# Editing a minibinder against bacterial ribonuclease H

The target, ribonuclease H: MSANLPHVVIYTDGACDPNPGPGGWAALLHYQGHERILTGSESSTTNNRMELTAAIQALQSLERPYRVDLYTDSAYLQKGITEWLPRWRARQWKRRGGSLANIELWQALDIAAQQHQVSWHWLRGHAGNRYNQRVDQLARQALMGRAPNEGCVPTDRPVGQRAAAEEVRNN

The starting binder, 65 residues long: QDLAIDFIDALDELKINIENGASEAALQKYIKQLEEMLEQFGPKEKEIMEKKLEKVKKKVEEALQ

Structure prediction before any mutation:
């Protein structure tokens, strides 16, 4: 009965300025008219790592299987999901000409995505999508240290244990 | 064959990092990795791949101006 999974719409983005340097990430999850926001930051990272982290955290926050429509303007995620990941998986994550960048995050994303029925939607940057613009702003706010409270998302652990129970109103 | 695919994938990663505004030091690390891969090709393939890398290296120079 996989066709009857609950449906969630997710927008993700990452930011890093300078790159490499301080970074932030954000995910917007929309489920049954409610919105949930996830954010985090890292003091020394890259844009690509923040884009991966946002998608991983969003998918891991789901405590049961969902039908997921995931939106991002990340060319890195697009290239990895559509072209690189299938080849890397078939080759047991090995490459003859050097190490695979961000392999641990790609493996985590692959595992997290396999828990759900994910449809990826690749947005063009500056395409006017209101939710993508908002998640970009949230990622930049996290980067600047403007997240509320002194608690940061643990850098070595996903925040998925709270995502299903928390709701944030779209203001 | 696999080396050629791996080279093109790494070259695409470099292009993405140019678009993401990566630092000169970060971009040079990608270039160094690609140059090390070039030495693993036979002469005909190395010539082809070197031209592809040089085209992207020009984009790196333009982005850093």
């Amino acid at each position: 009965m996989s066709a009857n999974l609950p449906h969630v719409v997710i927008y993700t983005d990452g930011a890093c300025d300078p790159n490499p340097g301080p970074g932030g990430w954000a995910a917007l999850l929309h489920y049954q008219g409610h919105e949930r926001i996830l954010t985090g930051s890292e003091s020394s990272t890259t844009n690509n790592r923040m884009e991966l982290t946002a998608a991983i955290q969003a998918l891991q926050s789901l405590e049961r299987p969902y039908r997921v429509d995931l939106y991002t303007d990340s060319a890195y995620l697009q290239k990895g999901i559509t072209e690189w990941l299938p080849r890397w998986r078939a080759r047991q994550w090995k490459r003859r000409g050097g190490s695979l960048a961000n392999i641990e995050l790609w493996q985590a994303l692959d595992i997290a995505a396999q828990q759900h029925q994910v449809s990826w939607h690749w947005l063009r940057g500056h395409a006017g999508n209101r939710y993508n613009q908002r998640v970009d702003q949230l990622a930049r706010q996290a980067l600047m240290g403007r997240a509320p409270n002194e608690g940061c998302v643990p850098t070595d652990r996903p925040v998925g244990q709270r995502a299903a129970a928390e709701e944030v109103r779209n203001n | 064959q696999d080396l050629a695919i791996d080279f093109i994938d790494a070259l695409d990663e470099l292009k993405i990092n140019i678009e993401n505004g990566a630092s000169e030091a970060a971009l040079q690390k990608y270039i160094k990795q690609l140059e090390e891969m070039l030495e693993q090709f036979g002469p005909k393939e190395k010539e082809i791949m070197e031209k592809k890398l040089e085209k992207v290296k020009k984009k790196v120079e333009e982005a850093l101006q």

The binder lays its first helix across a site with three regions. The target's R87, R91, R95 and R96 form a positively charged end, its Y76, K79 and W84 occupy the middle, and its N19, N47 and N48 form a polar end.

All structures here, and all gains, losses and ties, are computed rather than measured. Each step edits the best binder so far, called the template.

## 1. A10S

Is A10S a predicted gain, loss or tie for binding? A large gain.

The binder's A10, on the first helix, only grazes target R95. Serine adds a small hydroxyl that hydrogen-bonds to this arginine, and binder D6 gains a backbone hydrogen bond to it too. These bonds probably secure the helix at the charged end. S10 joins the template.

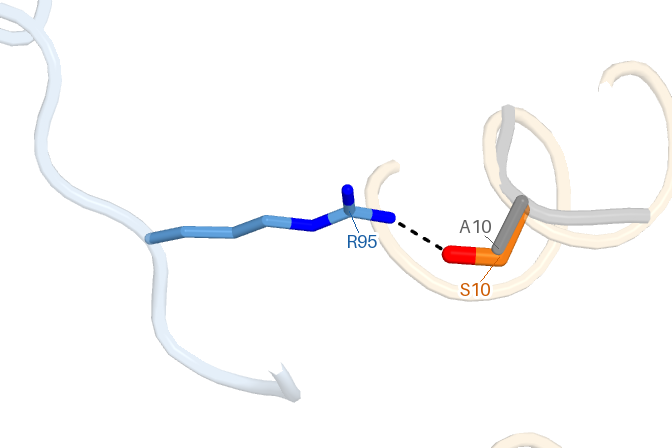
A10S beside target R95, with the old side chain gray, the new one orange and target residues blue. Each close-up shows one of several predicted models, with close polar atoms joined by dashes; the text goes by what most predictions agree on, which may be fewer bonds.

## 2. D12W+N20S

Would D12W+N20S make the binder better? Probably not; it is predicted to be far worse.

Binder D12 forms a salt bridge with target K79, despite sitting near the like-charged E83. Binder N20 rests against target N47 and hydrogen-bonds to N48 and, through its backbone, N19. The variant has no reliable pose, but tryptophan gives up the charge and serine may be too short. The template stays.

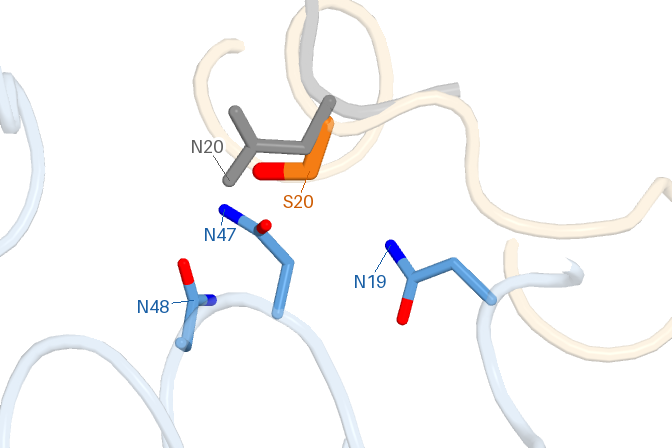
N20S overlaid on the earlier pose, near target N19, N47 and N48.

## 3. D6P+D9N

Does D6P+D9N make the binder stickier? No, it is modelled as much less sticky.

Binder D6 pairs with target R91 and hydrogen-bonds to R95 and R96, while binder D9 pairs with target R87. The variant cannot be placed with confidence. Both negative charges disappear, and proline tends to disrupt helices, so several causes are plausible. Neither edit is kept.

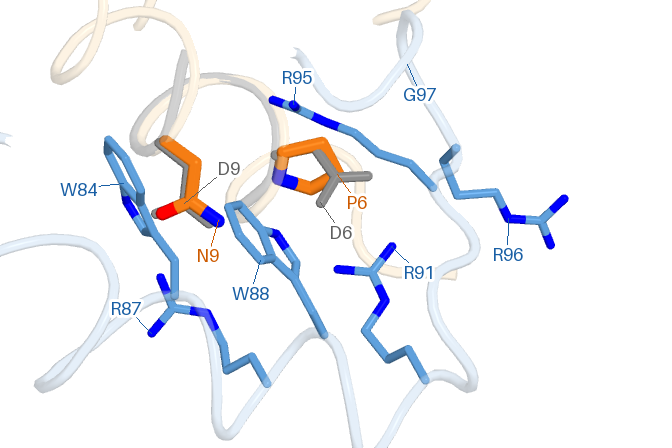
D6P+D9N on the earlier pose, with target W84, R87, R91, R95 and R96.

## 4. D2E

Does D2E improve binding, or is it a liability? Neither; it is predicted to be about neutral.

Binder D2 lies against target R91 and R96. The longer glutamate keeps the charge and touches only R91, suggesting some tolerance at the start of the helix. The template retains D2.

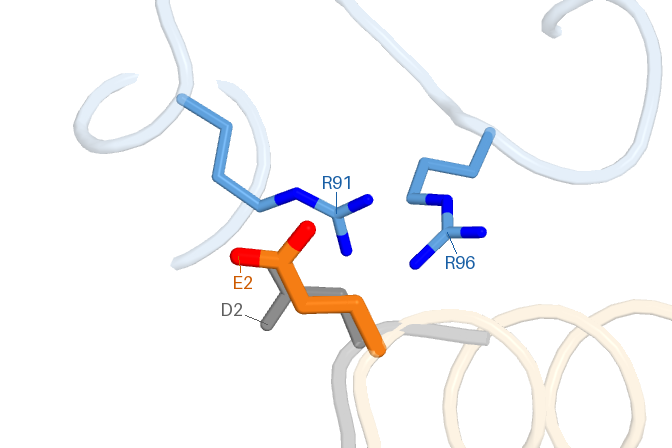
D2E beside target R91 and R96.

## 5. A22L

Is A22L expected to keep, gain or lose binding? It is likely to lose a great deal.

A22, in the binder loop after the first helix, just brushes target N19. Leucine brings more nonpolar bulk, but without a dependable pose the contacts do not explain the loss. The template is unchanged.

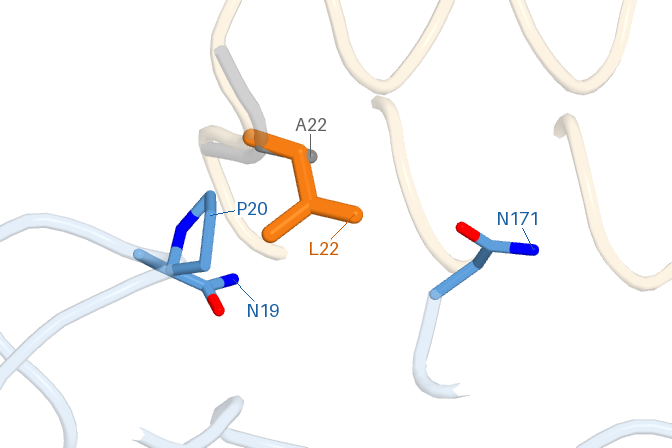
A22L on the earlier pose, near target N19, P20 and N171.

## 6. N17E+N20E

Does N17E+N20E count as a gain, a loss or neutral? A large predicted loss.

Binder N17 lightly touches target N48, and binder N20 hydrogen-bonds to it. An amide side chain can donate and accept hydrogen bonds, whereas charged glutamate only accepts and is costly to bury. That may suit this polar end poorly, though the variant's placement is uncertain. Both edits are dropped.

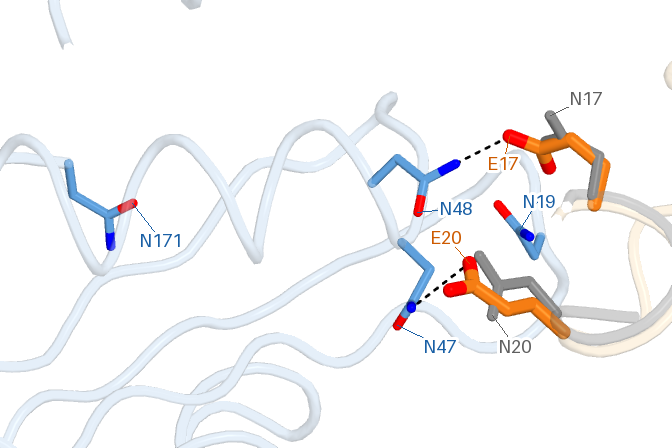
N17E+N20E with target N19, N47, N48 and N171.

## 7. N20Q+Y30M

Would N20Q+Y30M make the binder better? Probably, yes; the prediction improves.

Binder Q20 keeps an amide and preserves the contacts with target N19, N47 and N48. On the binder's second helix, Y30 has no stable target partner, whereas M30 settles against N171, the last residue of the target sequence. Binder I16 loses contact with target A75. Either the longer amide or the flexible methionine could account for the gain, and both enter the template.

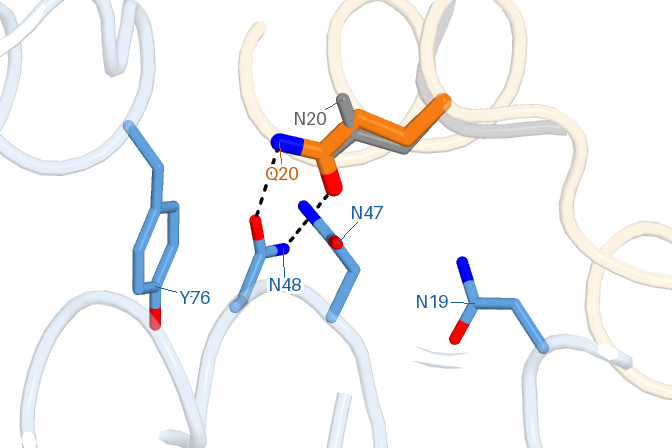
N20Q among target N19, N47, N48 and Y76.

## 8. E13F+N17H

Does E13F+N17H make the binder stickier? No, it is predicted to be far less sticky.

In the template, binder E13 hydrogen-bonds to target N171, and binder N17 skims target N48 and N171. No trustworthy pose emerges for the variant. Phenylalanine cannot supply that hydrogen bond, and either ring may fit badly. The template stands.

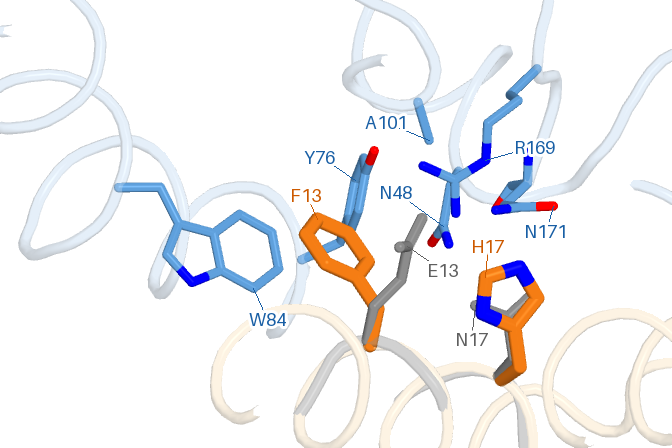
E13F+N17H on the earlier pose, with target N48, Y76, W84 and N171.

## 9. A22L

Does A22L improve binding on the current template, or is it a liability? It is computed to be a serious liability.

Binder A22 still makes only glancing contact with target N19, and leucine again leaves the pose unresolved. Adding N20Q+Y30M has not made this edit acceptable, so alanine stays.

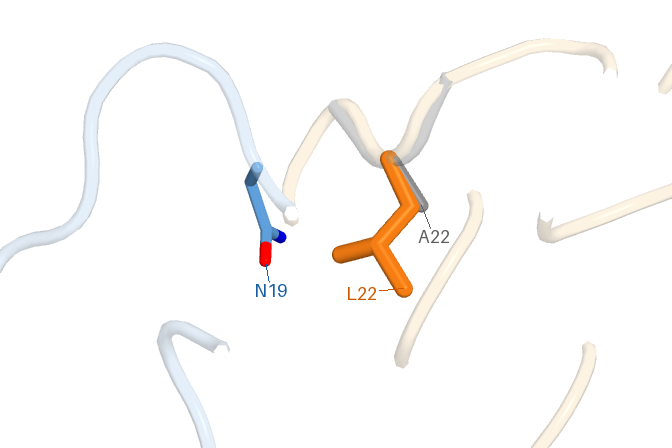
A22L on the earlier pose, beside target N19.

## 10. Q40E

Should we expect Q40E to keep, gain or lose binding? It is likely to keep it about the same.

Binder position 40, on the second helix, hardly reaches target R96 before or after the edit. The added negative charge forms no salt bridge, and binder D6 loses a hydrogen bond to the backbone of target G97. The template keeps Q40.

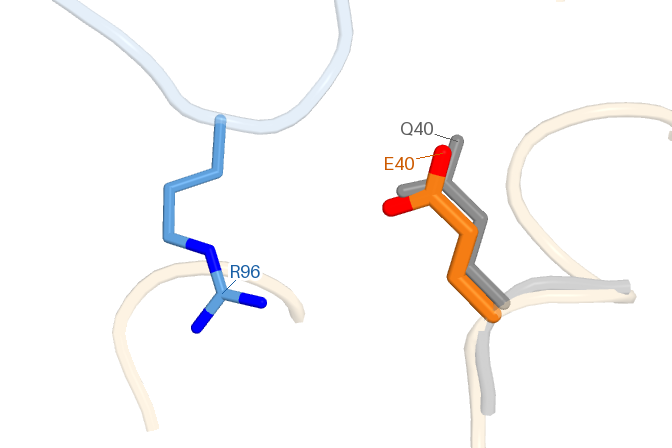
Q40E near target R96.

## 11. Q20K+A22L

Is Q20K+A22L a gain, a loss or neutral for binding? A large computed loss.

Lysine puts a positive charge in place of the binder amide that bonds to target N48, while leucine replaces the alanine near target N19. The resulting pose is unreliable. Since A22L alone does badly on this template, lysine's share is unknown. Neither edit carries forward.

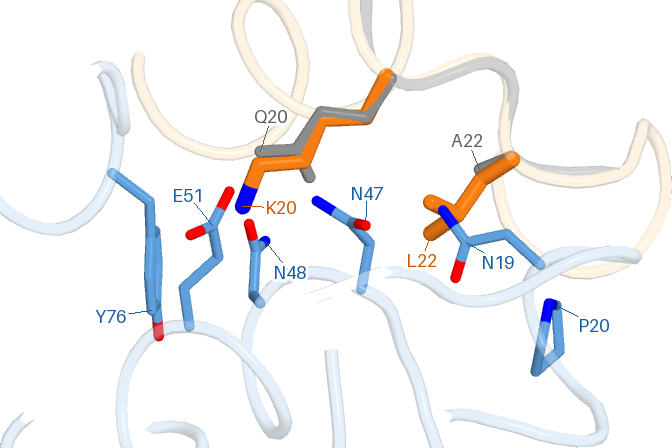
Q20K+A22L on the earlier pose, with target N19, P20, N47 and N48.

## 12. Q20E+G21S

Would Q20E+G21S make the binder better? Probably not; it looks far worse in the prediction.

Glutamate resembles binder Q20 in shape, but its side chain cannot donate a hydrogen bond to target N48. Binder G21 grazes target N19 and may let the loop turn in a way serine resists. With no convincing pose, either explanation remains possible. The template holds.

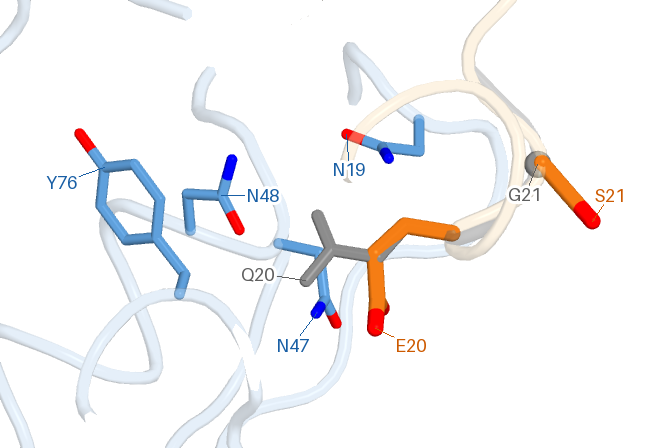
Q20E+G21S on the earlier pose, near target N19, N47, N48 and Y76.

## 13. Q20E+Q33M

Does Q20E+Q33M make the binder stickier? No, it is expected to be much less sticky.

Binder Q33 has only a faint contact with target R169, whereas binder Q20 is closely engaged at the polar end. The variant has no settled pose and is dropped. Glutamate at 20 has now fared badly with different partner edits, which casts suspicion on it without isolating it.

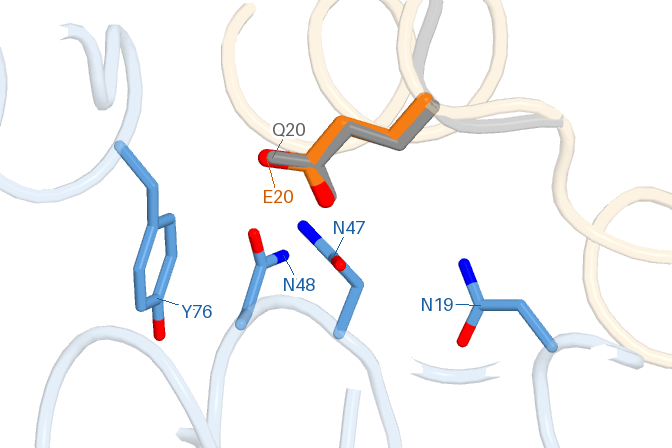
Q20E on the earlier pose, among target N19, N47, N48 and Y76.

## 14. D2E

Does D2E help binding on this template, or is it a liability? Neither; the predicted effect is roughly neutral.

Either acid at binder position 2 rests against target R91, so the extra length seems to add little. D2 remains.

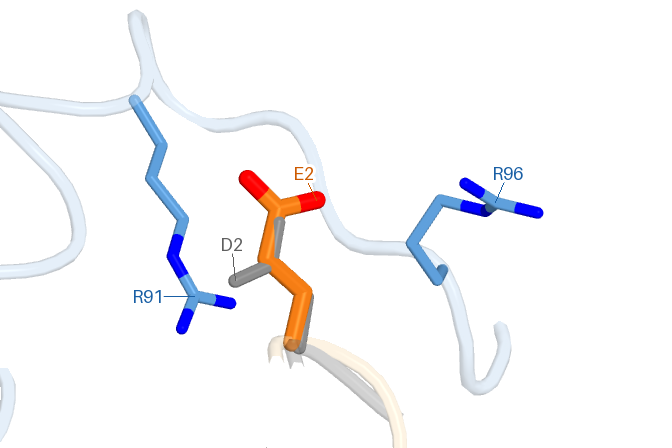
D2E with target R91 and R96.

## 15. D9I+A22L

Is D9I+A22L expected to keep, gain or lose binding? It is likely to gain.

Binder D9 hydrogen-bonds to target W84 and forms a salt bridge with R87. Isoleucine gives up both bonds but stays against W84, offering its ring a nonpolar surface. Binder L22 now nestles against target N19 and P20, where alanine only brushed N19.

Elsewhere, binder D2 gains a salt bridge to target R91, binder I16 reaches target W84, and binder N17 hydrogen-bonds to target N48. Binder D6 loses its bond to target G97, and binder D12 its packing against target K79.

This variant differs from that of step 9 only by D9I, so isoleucine makes the difference when L22 is present, perhaps by letting the helix settle differently. D9I alone is untested. Both edits join the template.

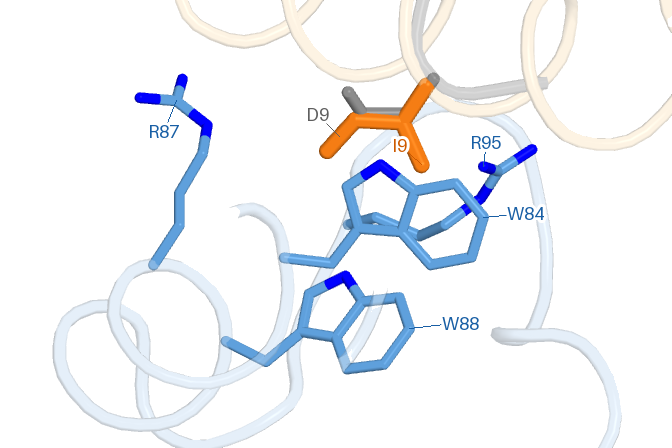
D9I among target W84, R87, W88 and R95.

## 16. D6S+N17F

Is D6S+N17F a gain, a loss or a tie? A large predicted loss.

Serine cannot reproduce the salt bridge from binder D6 to target R91, and phenylalanine lacks the amide with which binder N17 bonds to target N48. Either loss could matter, and the variant cannot be positioned reliably. The template stays.

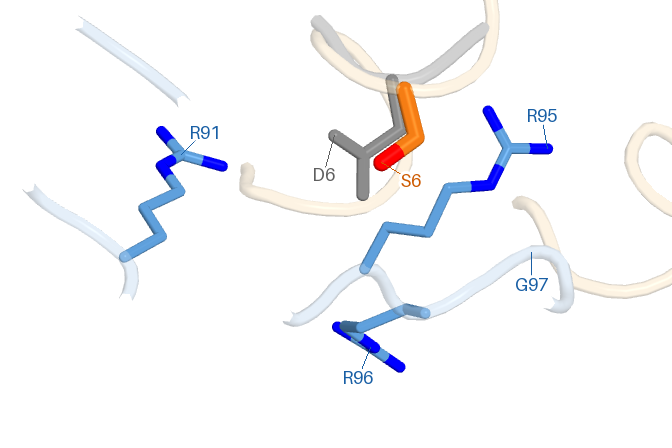
D6S on the earlier pose, with target R91, R95, R96 and G97.

## 17. Q20H+L22S

Would Q20H+L22S make the binder better? Probably not; it is modelled as far worse.

Binder H20 keeps a hydrogen bond to target N48 and touches N47, but loses the backbone bond to N19. Binder S22 hydrogen-bonds to target N19 in place of leucine's packing against N19 and P20. Binder I16 also loses target K79 and W84, and binder N17 its bond to target N48, suggesting that the disturbance spreads along the helix. Neither edit is kept.

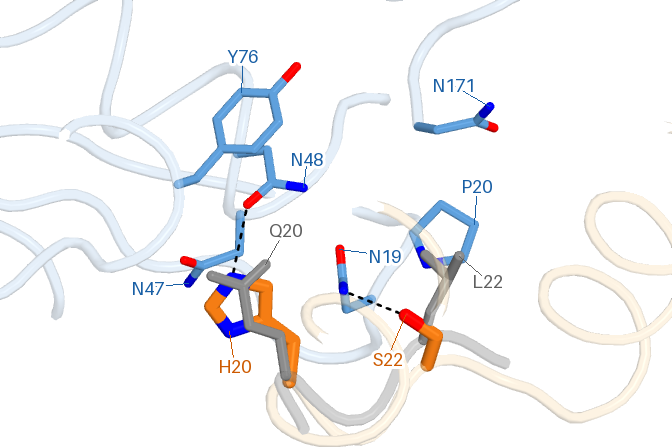
Q20H+L22S with target N19, P20, N47 and N48.

## 18. L22K

Does L22K make the binder stickier? No, it is predicted to be far less sticky.

Binder L22 lies against target N19 and P20. Charged, flexible lysine is probably a poorer partner for the nonpolar proline ring, although there is no firm pose to confirm this. The template keeps leucine.

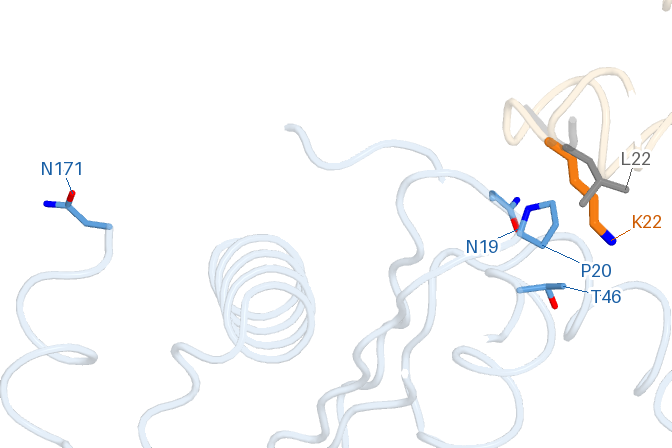
L22K on the earlier pose, near target N19, P20, T46 and N171.

## What this target wants

The best design comes from step 15 and carries D9I+A10S+N20Q+A22L+Y30M. It is predicted to be far better than the start, with a confidently modelled interface.

Its sequence: QDLAIDFIISLDELKINIEQGLSEAALQKMIKQLEEMLEQFGPKEKEIMEKKLEKVKKKVEEALQ

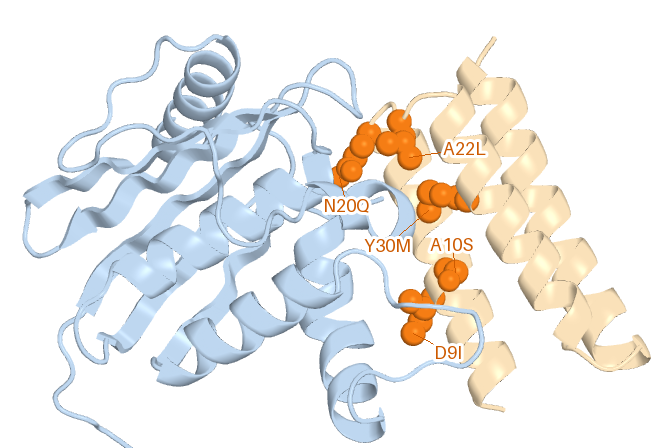
The final complex, with the target pale blue, the binder pale orange and side chains that differ from the start as orange spheres.

At the charged end, the predictions favor acids at binder positions 2 and 6 facing target R91, with either acid tolerated at 2 on the templates tried. Serine at 10, bonding to target R95, gives the clearest gain from a single edit.

In the middle, the favored design sets nonpolar I9 and I16 against target W84, with I16 also meeting target Y76 and K79. Binder D12 supplies an acid for that lysine.

At the polar end, the predictions favor neutral amides at binder positions 17 and 20 for target N48, while the backbone of binder S23 bonds to target N19. Binder L22 covers target P20, but is favored only alongside I9. Binder M30 arrives with Q20, so its own value is unknown.

The predictions argue against lysine at binder position 22, or leucine there while D9 remains. Less certainly, because the edits come in pairs, they discourage removing the acids at 6 and 12, putting rings at 13 and 17, and replacing the amide at 20, especially with glutamate.